Engineer: The site on this bacterial winged helix-turn-helix transcriptional regulator mixes greasy helical surface with charged and polar side chains. How does a nanobody bury the one while satisfying the other?

The target sequence is MKTRENNTPALTREALESAAHCLRTLAHPIRLQIVALLLSDELTVGDLASACQVTPAAASTHLGLMKDRGILRAERRGREVYYLVDETAVSGIIDCLRNRFGQK

The starting nanobody is QVQLQESGGGLVQAGGSLRLSCAASGSIFSILTMGWYRQAPGKQRELVAHSFLGGTRKYADSVKGRFTISRDNAKNTVYLQMNSLKPEDTAVYYCNARVLVGLGGFEDYWGQGTQVTVSS

Folding the sequences together gives this model.
């Protein structure tokens, strides 16, 4: 029986299911823009709503969804809530999308 | 395109005050932030302050408590109130507008710059 010798990580079924869940959660134009902005800056719900040209309520709904699914975490700072990217894969996903579809 | 027009620079004694103004025109509906950078001779351009459309303001540590940025979104104008000026604040001050492009990226537009000189 051969022992695995290469440096390429194998993807288990569990890992594939987790990756798919992350991608499904990110599969929305507004959520992609939110995470891309949060990788560069610490922004309030109001800042994100303005940048994405949506209402604060809509921005909050997207943020809550991504928090509930482990993409983001929330931090209270005074009277404001800040969201931070908590999923380590997000920066790589966003970089890939920028290279294929975007402008810097 | 975004065009930026600065005003308000000049010569002032240490401890004095100046107020800079910058008005944006052109494709202004896409502007994400407006703010101020400065560049002293032989140094790299550095952020002084910027203001997001949603109201968040950020300052360089060296100017906190002395400089105040404000933004009039109806006039697409940003102001920098500079108090307790020091000789090390001497620089060309550039208005900046950042436009959101693509996925979390941005493009910067710059004014021509206005000289601020603080004498001891």

Analyst: All structures and outcomes here are computed predictions, not measurements. Numbering runs sequentially along each chain, not by an antibody scheme. Initially, the binder's CDR1 touches target A51, CDR2 lies around target D47, and CDR3 spans target Q33 to R98. Mutations are always in the binder, and each design is compared with the parent sequence, the best so far.

Engineer: What does F52E/G104M do?

Analyst: Predicted binding is greatly reduced, and no reliable pose emerges. Binder F52 packs against target L43 and D47, while the G104 backbone hydrogen-bonds to target Q33. Glutamate may repel that aspartate and methionine may crowd the CDR3 loop, but their effects cannot be separated.

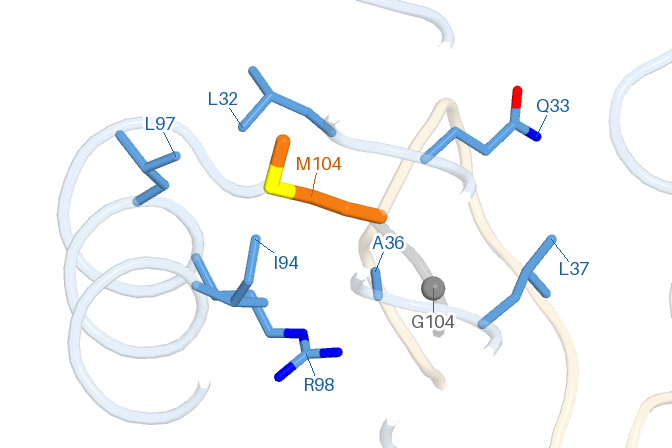
G104M near target Q33, A36 and R98, with the old side chain gray, the new one orange and target residues blue. Here and below, any dashes link polar atoms that lie close in one sampled model; the text follows the consensus of the predictions, so the two can differ.

Engineer: And L100I/G102Y, both in CDR3?

Analyst: That design ranks lower, with an uncertain pose. In the parent, L100 rests on target Q33 and A51, and the G102 backbone bonds to that glutamine. Extra branching or the new ring could disturb this arrangement.

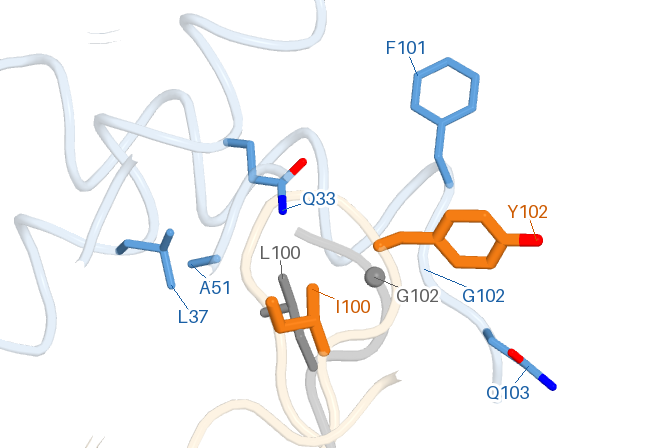
L100I/G102Y beside target Q33, L37 and A51.

Engineer: What about G104R alone?

Analyst: It brings a large predicted loss. The glycine's backbone bond to target Q33 gives way to no dependable pose. Arginine probably lacks room here, and it also puts positive charge near target R98.

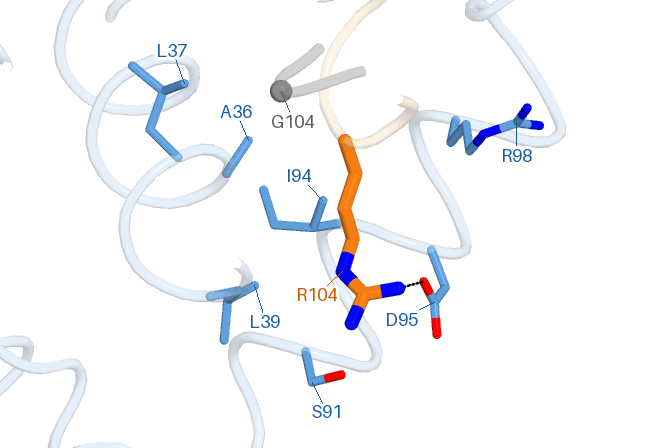
G104R among target A36, L37, I94 and R98.

Engineer: How does F106L fare?

Analyst: It is expected to be a weaker binder, and its placement is unclear. Binder F106 has no persistent target contact at this stage, so contacts don't explain the loss. The ring might support CDR3's shape.

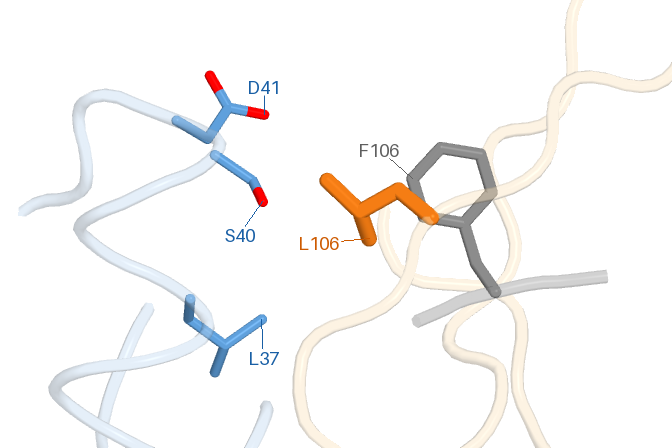
F106L near target L37, S40 and D41.

Engineer: What happens with L32F/L53I, in CDR1 and CDR2?

Analyst: Predicted binding is improved, making this the parent sequence. Binder L32 touches only target A51, whereas phenylalanine also reaches target L37 and L43. Binder I53 keeps the leucine's contact with target S50 and adds A51. New backbone hydrogen bonds join binder G54 to target D47 and binder G104 to target R98. Fuller hydrophobic packing plausibly settles the loops, though the mutations share the credit.

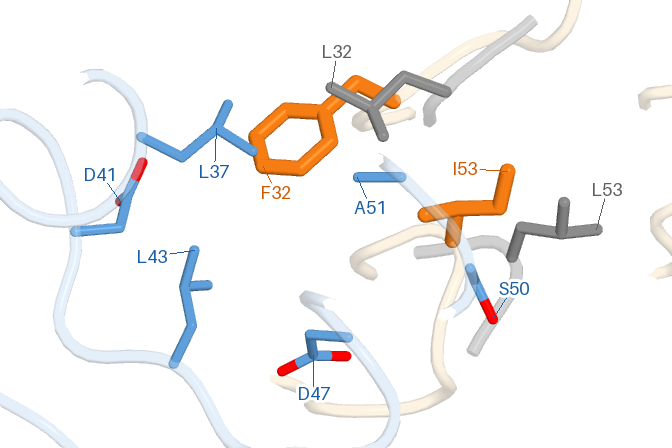
L32F/L53I against target L37, L43, S50 and A51.

Engineer: And T56Y/G104W?

Analyst: By the model, it is much less likely to bind, and it finds no convincing pose. Binder T56 hydrogen-bonds to target D47 through backbone and side chain, and G104 bonds to target Q33 and R98. Big rings could disrupt both patches.

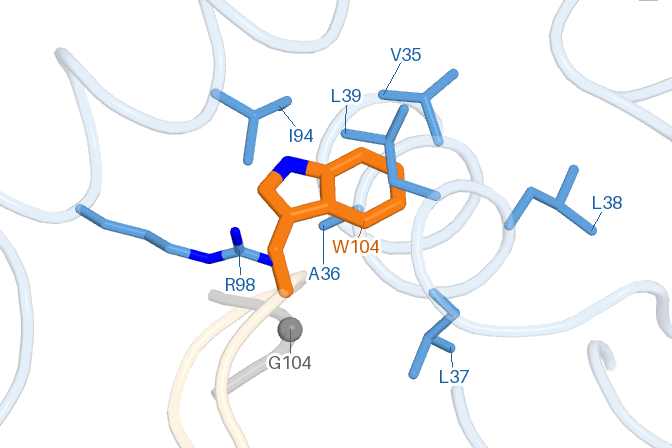
G104W, laid onto the parent's pose, near target A36, L37 and R98.

Engineer: What comes of G55S/L103F?

Analyst: A predicted loss. Binder G55 only grazes target D47, while serine hydrogen-bonds to target E80. Binder L103 nestles among target L32, A36, I94, L97 and R98; phenylalanine loses A36 and the backbone bond to R98. Binder G102 and G104 also release target Q33, suggesting that the ring displaces the loop, although the serine may contribute.

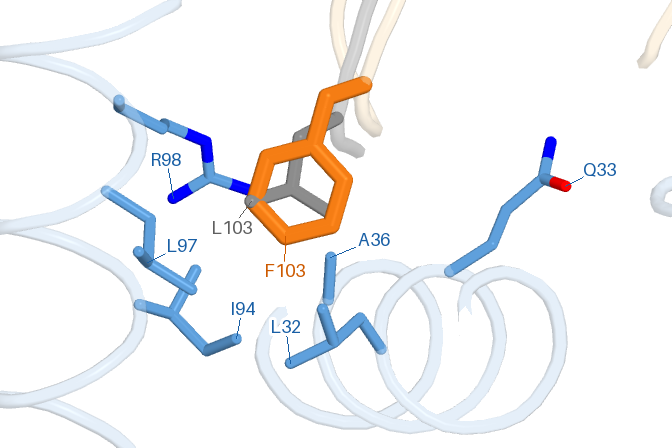
L103F among target L32, A36, I94, L97 and R98.

Engineer: How about F52R/L100F?

Analyst: It ranks far lower, without a trustworthy pose. In this parent, binder F52 lies against target D41 and L43, and binder L100 against target L37. Arginine might seem suited to the nearby acids, but it gives up a nonpolar face, and phenylalanine at 100 may be too bulky.

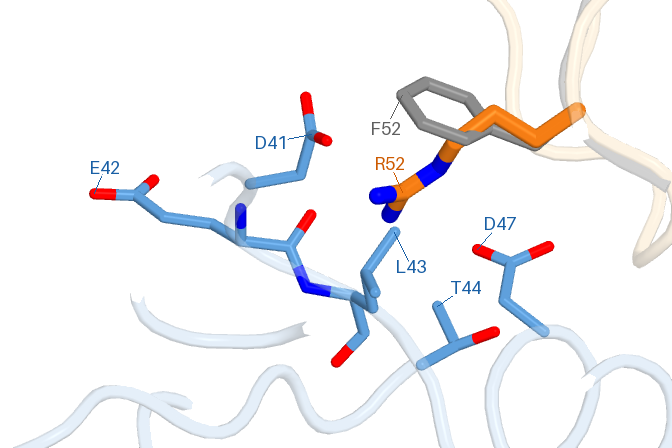
F52R, laid onto the parent's pose, beside target D41, L43 and D47.

Engineer: And L100F as part of F32N/L100F?

Analyst: Predicted binding is reduced, and the pose is unresolved. Small, polar asparagine is an unlikely substitute for binder F32 against target L37, L43 and A51. The ring replacing binder L100, beside target L37, could also be responsible.

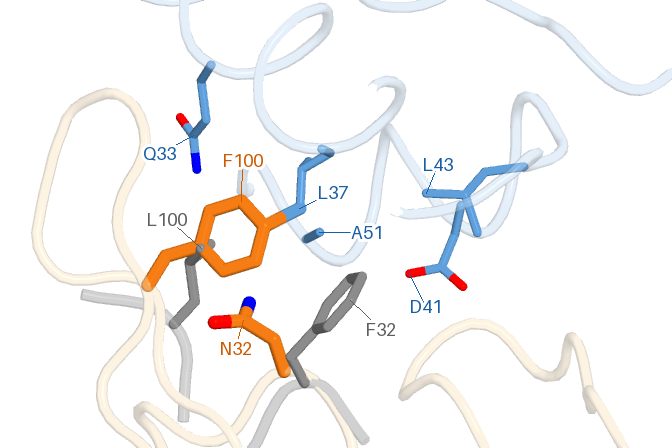
F32N/L100F near target L37, L43 and A51.

Engineer: What does S30I do in CDR1?

Analyst: It gives a predicted gain and is carried forward. The serine has no lasting contact, but isoleucine packs against target Q53. Even a polar glutamine has methylene groups to cover, which likely extends the interface.

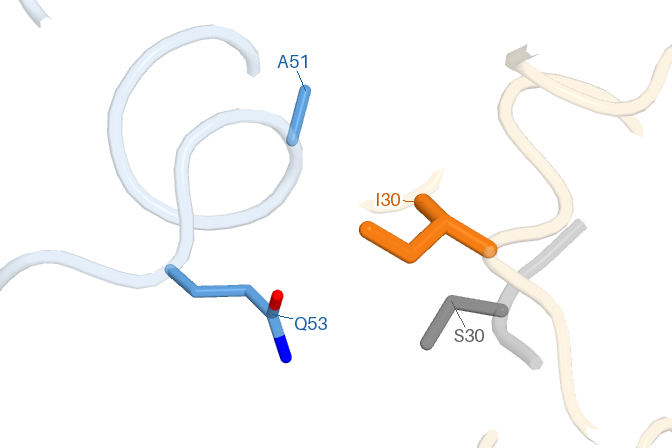
S30I beside target A51 and Q53.

Engineer: Then I30R/F32L/D108E?

Analyst: This design ranks lower. Binder R30 keeps the packing on target Q53 and adds hydrogen bonds to it and to the target A51 backbone. The binder's own R98 forms a salt bridge with target D41, while position 108 stays out of contact. However, leucine at 32 loses target L37 and L43, and binder L100 also leaves target L37. The polar additions apparently cannot repay the lost packing.

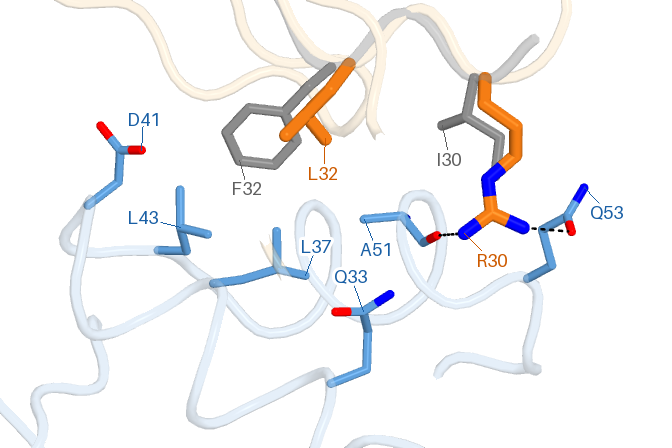
F32L and I30R near target L37, L43, A51 and Q53.

Engineer: What about G105E?

Analyst: It is expected to be a stronger binder and becomes the parent sequence. Glycine hardly reaches target R98, whereas glutamate packs against it. Opposite charges may help, although this pair shows no salt bridge. One does appear between binder R98 and target D41.

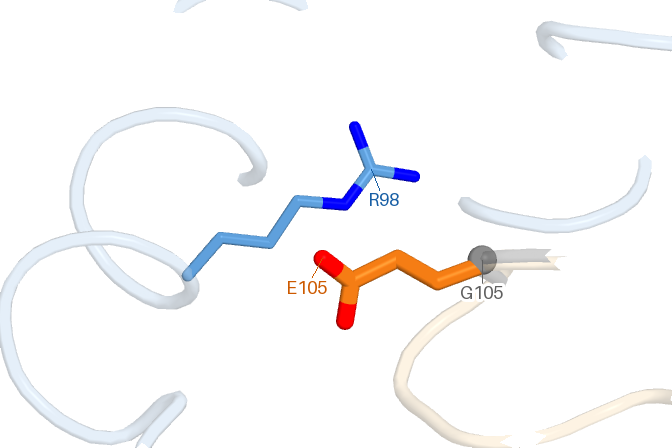
G105E beside target R98.

Engineer: How does F52L/R57T/K58R in CDR2 compare?

Analyst: Predicted binding is improved, so all three mutations stay. Binder K58 merely brushes target E42, but arginine hydrogen-bonds to that residue's backbone and forms a salt bridge with target D41, which binder R98 relinquishes. Binder L52 retains target D47 while losing the ring's contacts with D41 and L43. Position 57 has no steady contact either way, and binder T56 loses its backbone bond to target D47. The arginine looks the likeliest contributor, but no design isolates it.

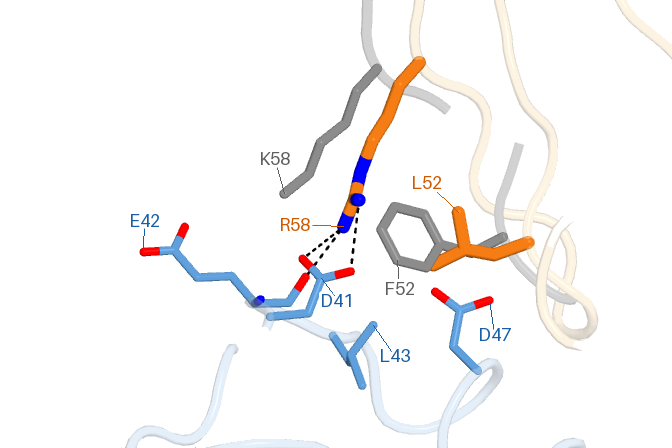
F52L and K58R near target D41, E42, L43 and D47.

Engineer: And I53L/L103G/F106E?

Analyst: The predicted loss is large, with no credible pose. Glycine removes the binder L103 side chain from its hydrophobic pocket. Glutamate puts charge where binder F106 now touches target L37, and leucine reshapes the contact of binder I53 with target S50 and A51. Stripping nonpolar surface from CDR3 is a plausible cause.

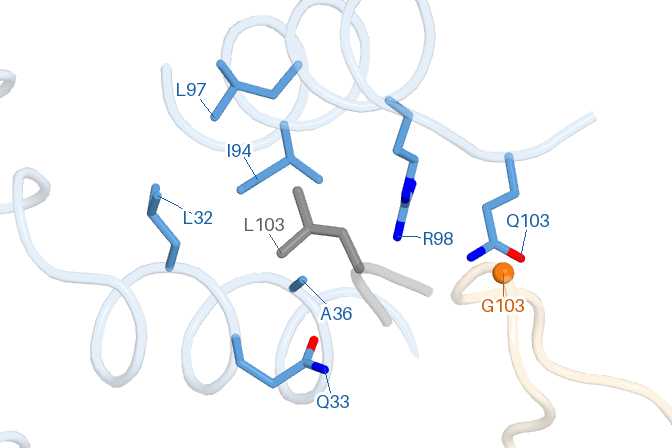
L103G, laid onto the parent's pose, among target L32, A36, I94 and L97.

Engineer: What does G104F do by itself?

Analyst: It is expected to be a much weaker binder, and cannot be placed reliably. The parent's glycine bonds through its backbone to target Q33 and R98. An uncharged ring fares as poorly as arginine, pointing to size or backbone geometry rather than charge alone.

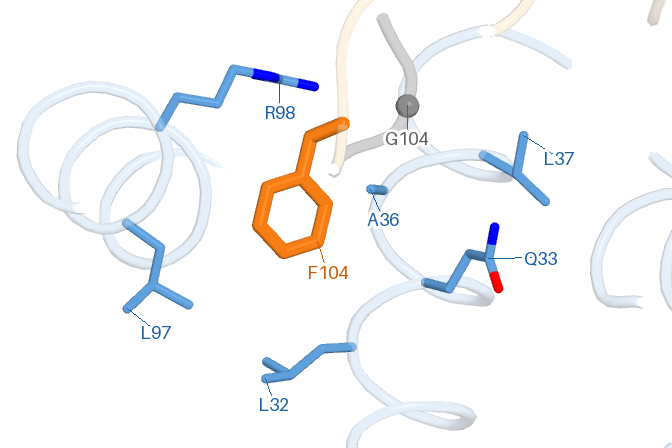
G104F near target Q33, A36, L37 and R98.

Engineer: How about G102H/L103Y/G104A?

Analyst: It ranks far lower. Binder H102 loses the backbone bond to target Q33, and Y103 leaves the leucine's pocket, packing and bonding only with that glutamine. Binder A104 just skims the target, without the glycine's hydrogen bonds. Binder E105 trades packing on target R98 for a salt bridge, and binder I53 loses target A51. That new charge pair seemingly cannot compensate for an unseated loop.

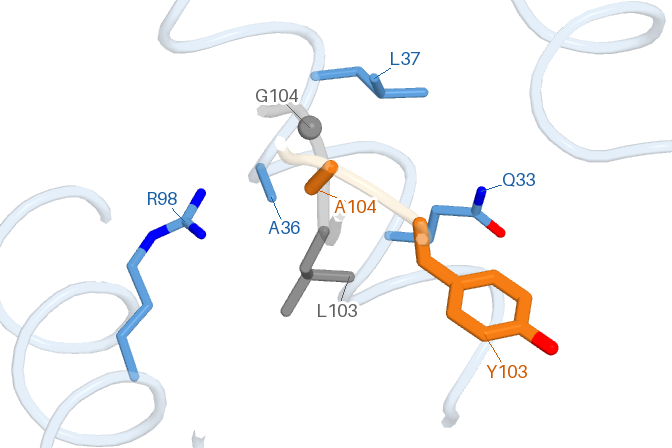
L103Y and G104A near target Q33, A36, L37 and R98, with the old binder laid onto the new pose.

Engineer: And L103I?

Analyst: Predicted binding is essentially unchanged, and the parent sequence stays. Isoleucine keeps packing on target L97 and R98, along with the backbone bond to R98, but drops the leucine's contacts with target L32, Q33, A36 and I94. The contacts don't explain why this costs so little.

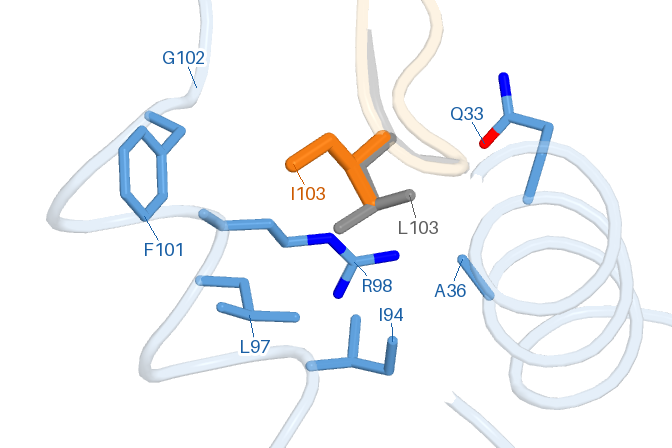
L103I among target A36, I94, L97 and R98.

Engineer: Which design comes out best overall?

Analyst: The one carrying S30I/L32F/F52L/L53I/R57T/K58R/G105E. It ranks far higher than the start, with a confidently predicted interface.

Its sequence is QVQLQESGGGLVQAGGSLRLSCAASGSIFIIFTMGWYRQAPGKQRELVAHSLIGGTTRYADSVKGRFTISRDNAKNTVYLQMNSLKPEDTAVYYCNARVLVGLGEFEDYWGQGTQVTVSS

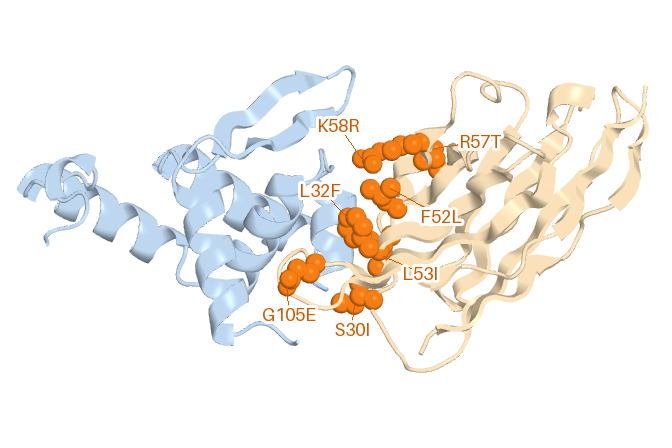
The whole final complex, target pale blue and binder pale orange, with side chains that differ from the start as orange spheres.

Engineer: So what does this target want from a binder?

Analyst: The predictions favor an aliphatic residue at binder 103, leucine or isoleucine, against target L97 and R98. Glycines at binder 102 and 104 let the backbone bond to target Q33 and, from 104, to R98. Binder 105 suits glutamate beside target R98, and 106 suits phenylalanine near target L37.

Around target L43, A51 and Q53, the model prefers hydrophobic cover from binder I30, F32 and I53. The target's acidic stretch is met by binder G54, G55 and T56 hydrogen-bonding to D47, and by binder R58 pairing with D41.

Above all, the predictions argue against a side chain at binder 104. Designs with a ring or glycine at 103, a charge at 52, or a replacement for L100 also rank lower, though each of those changes comes with other mutations.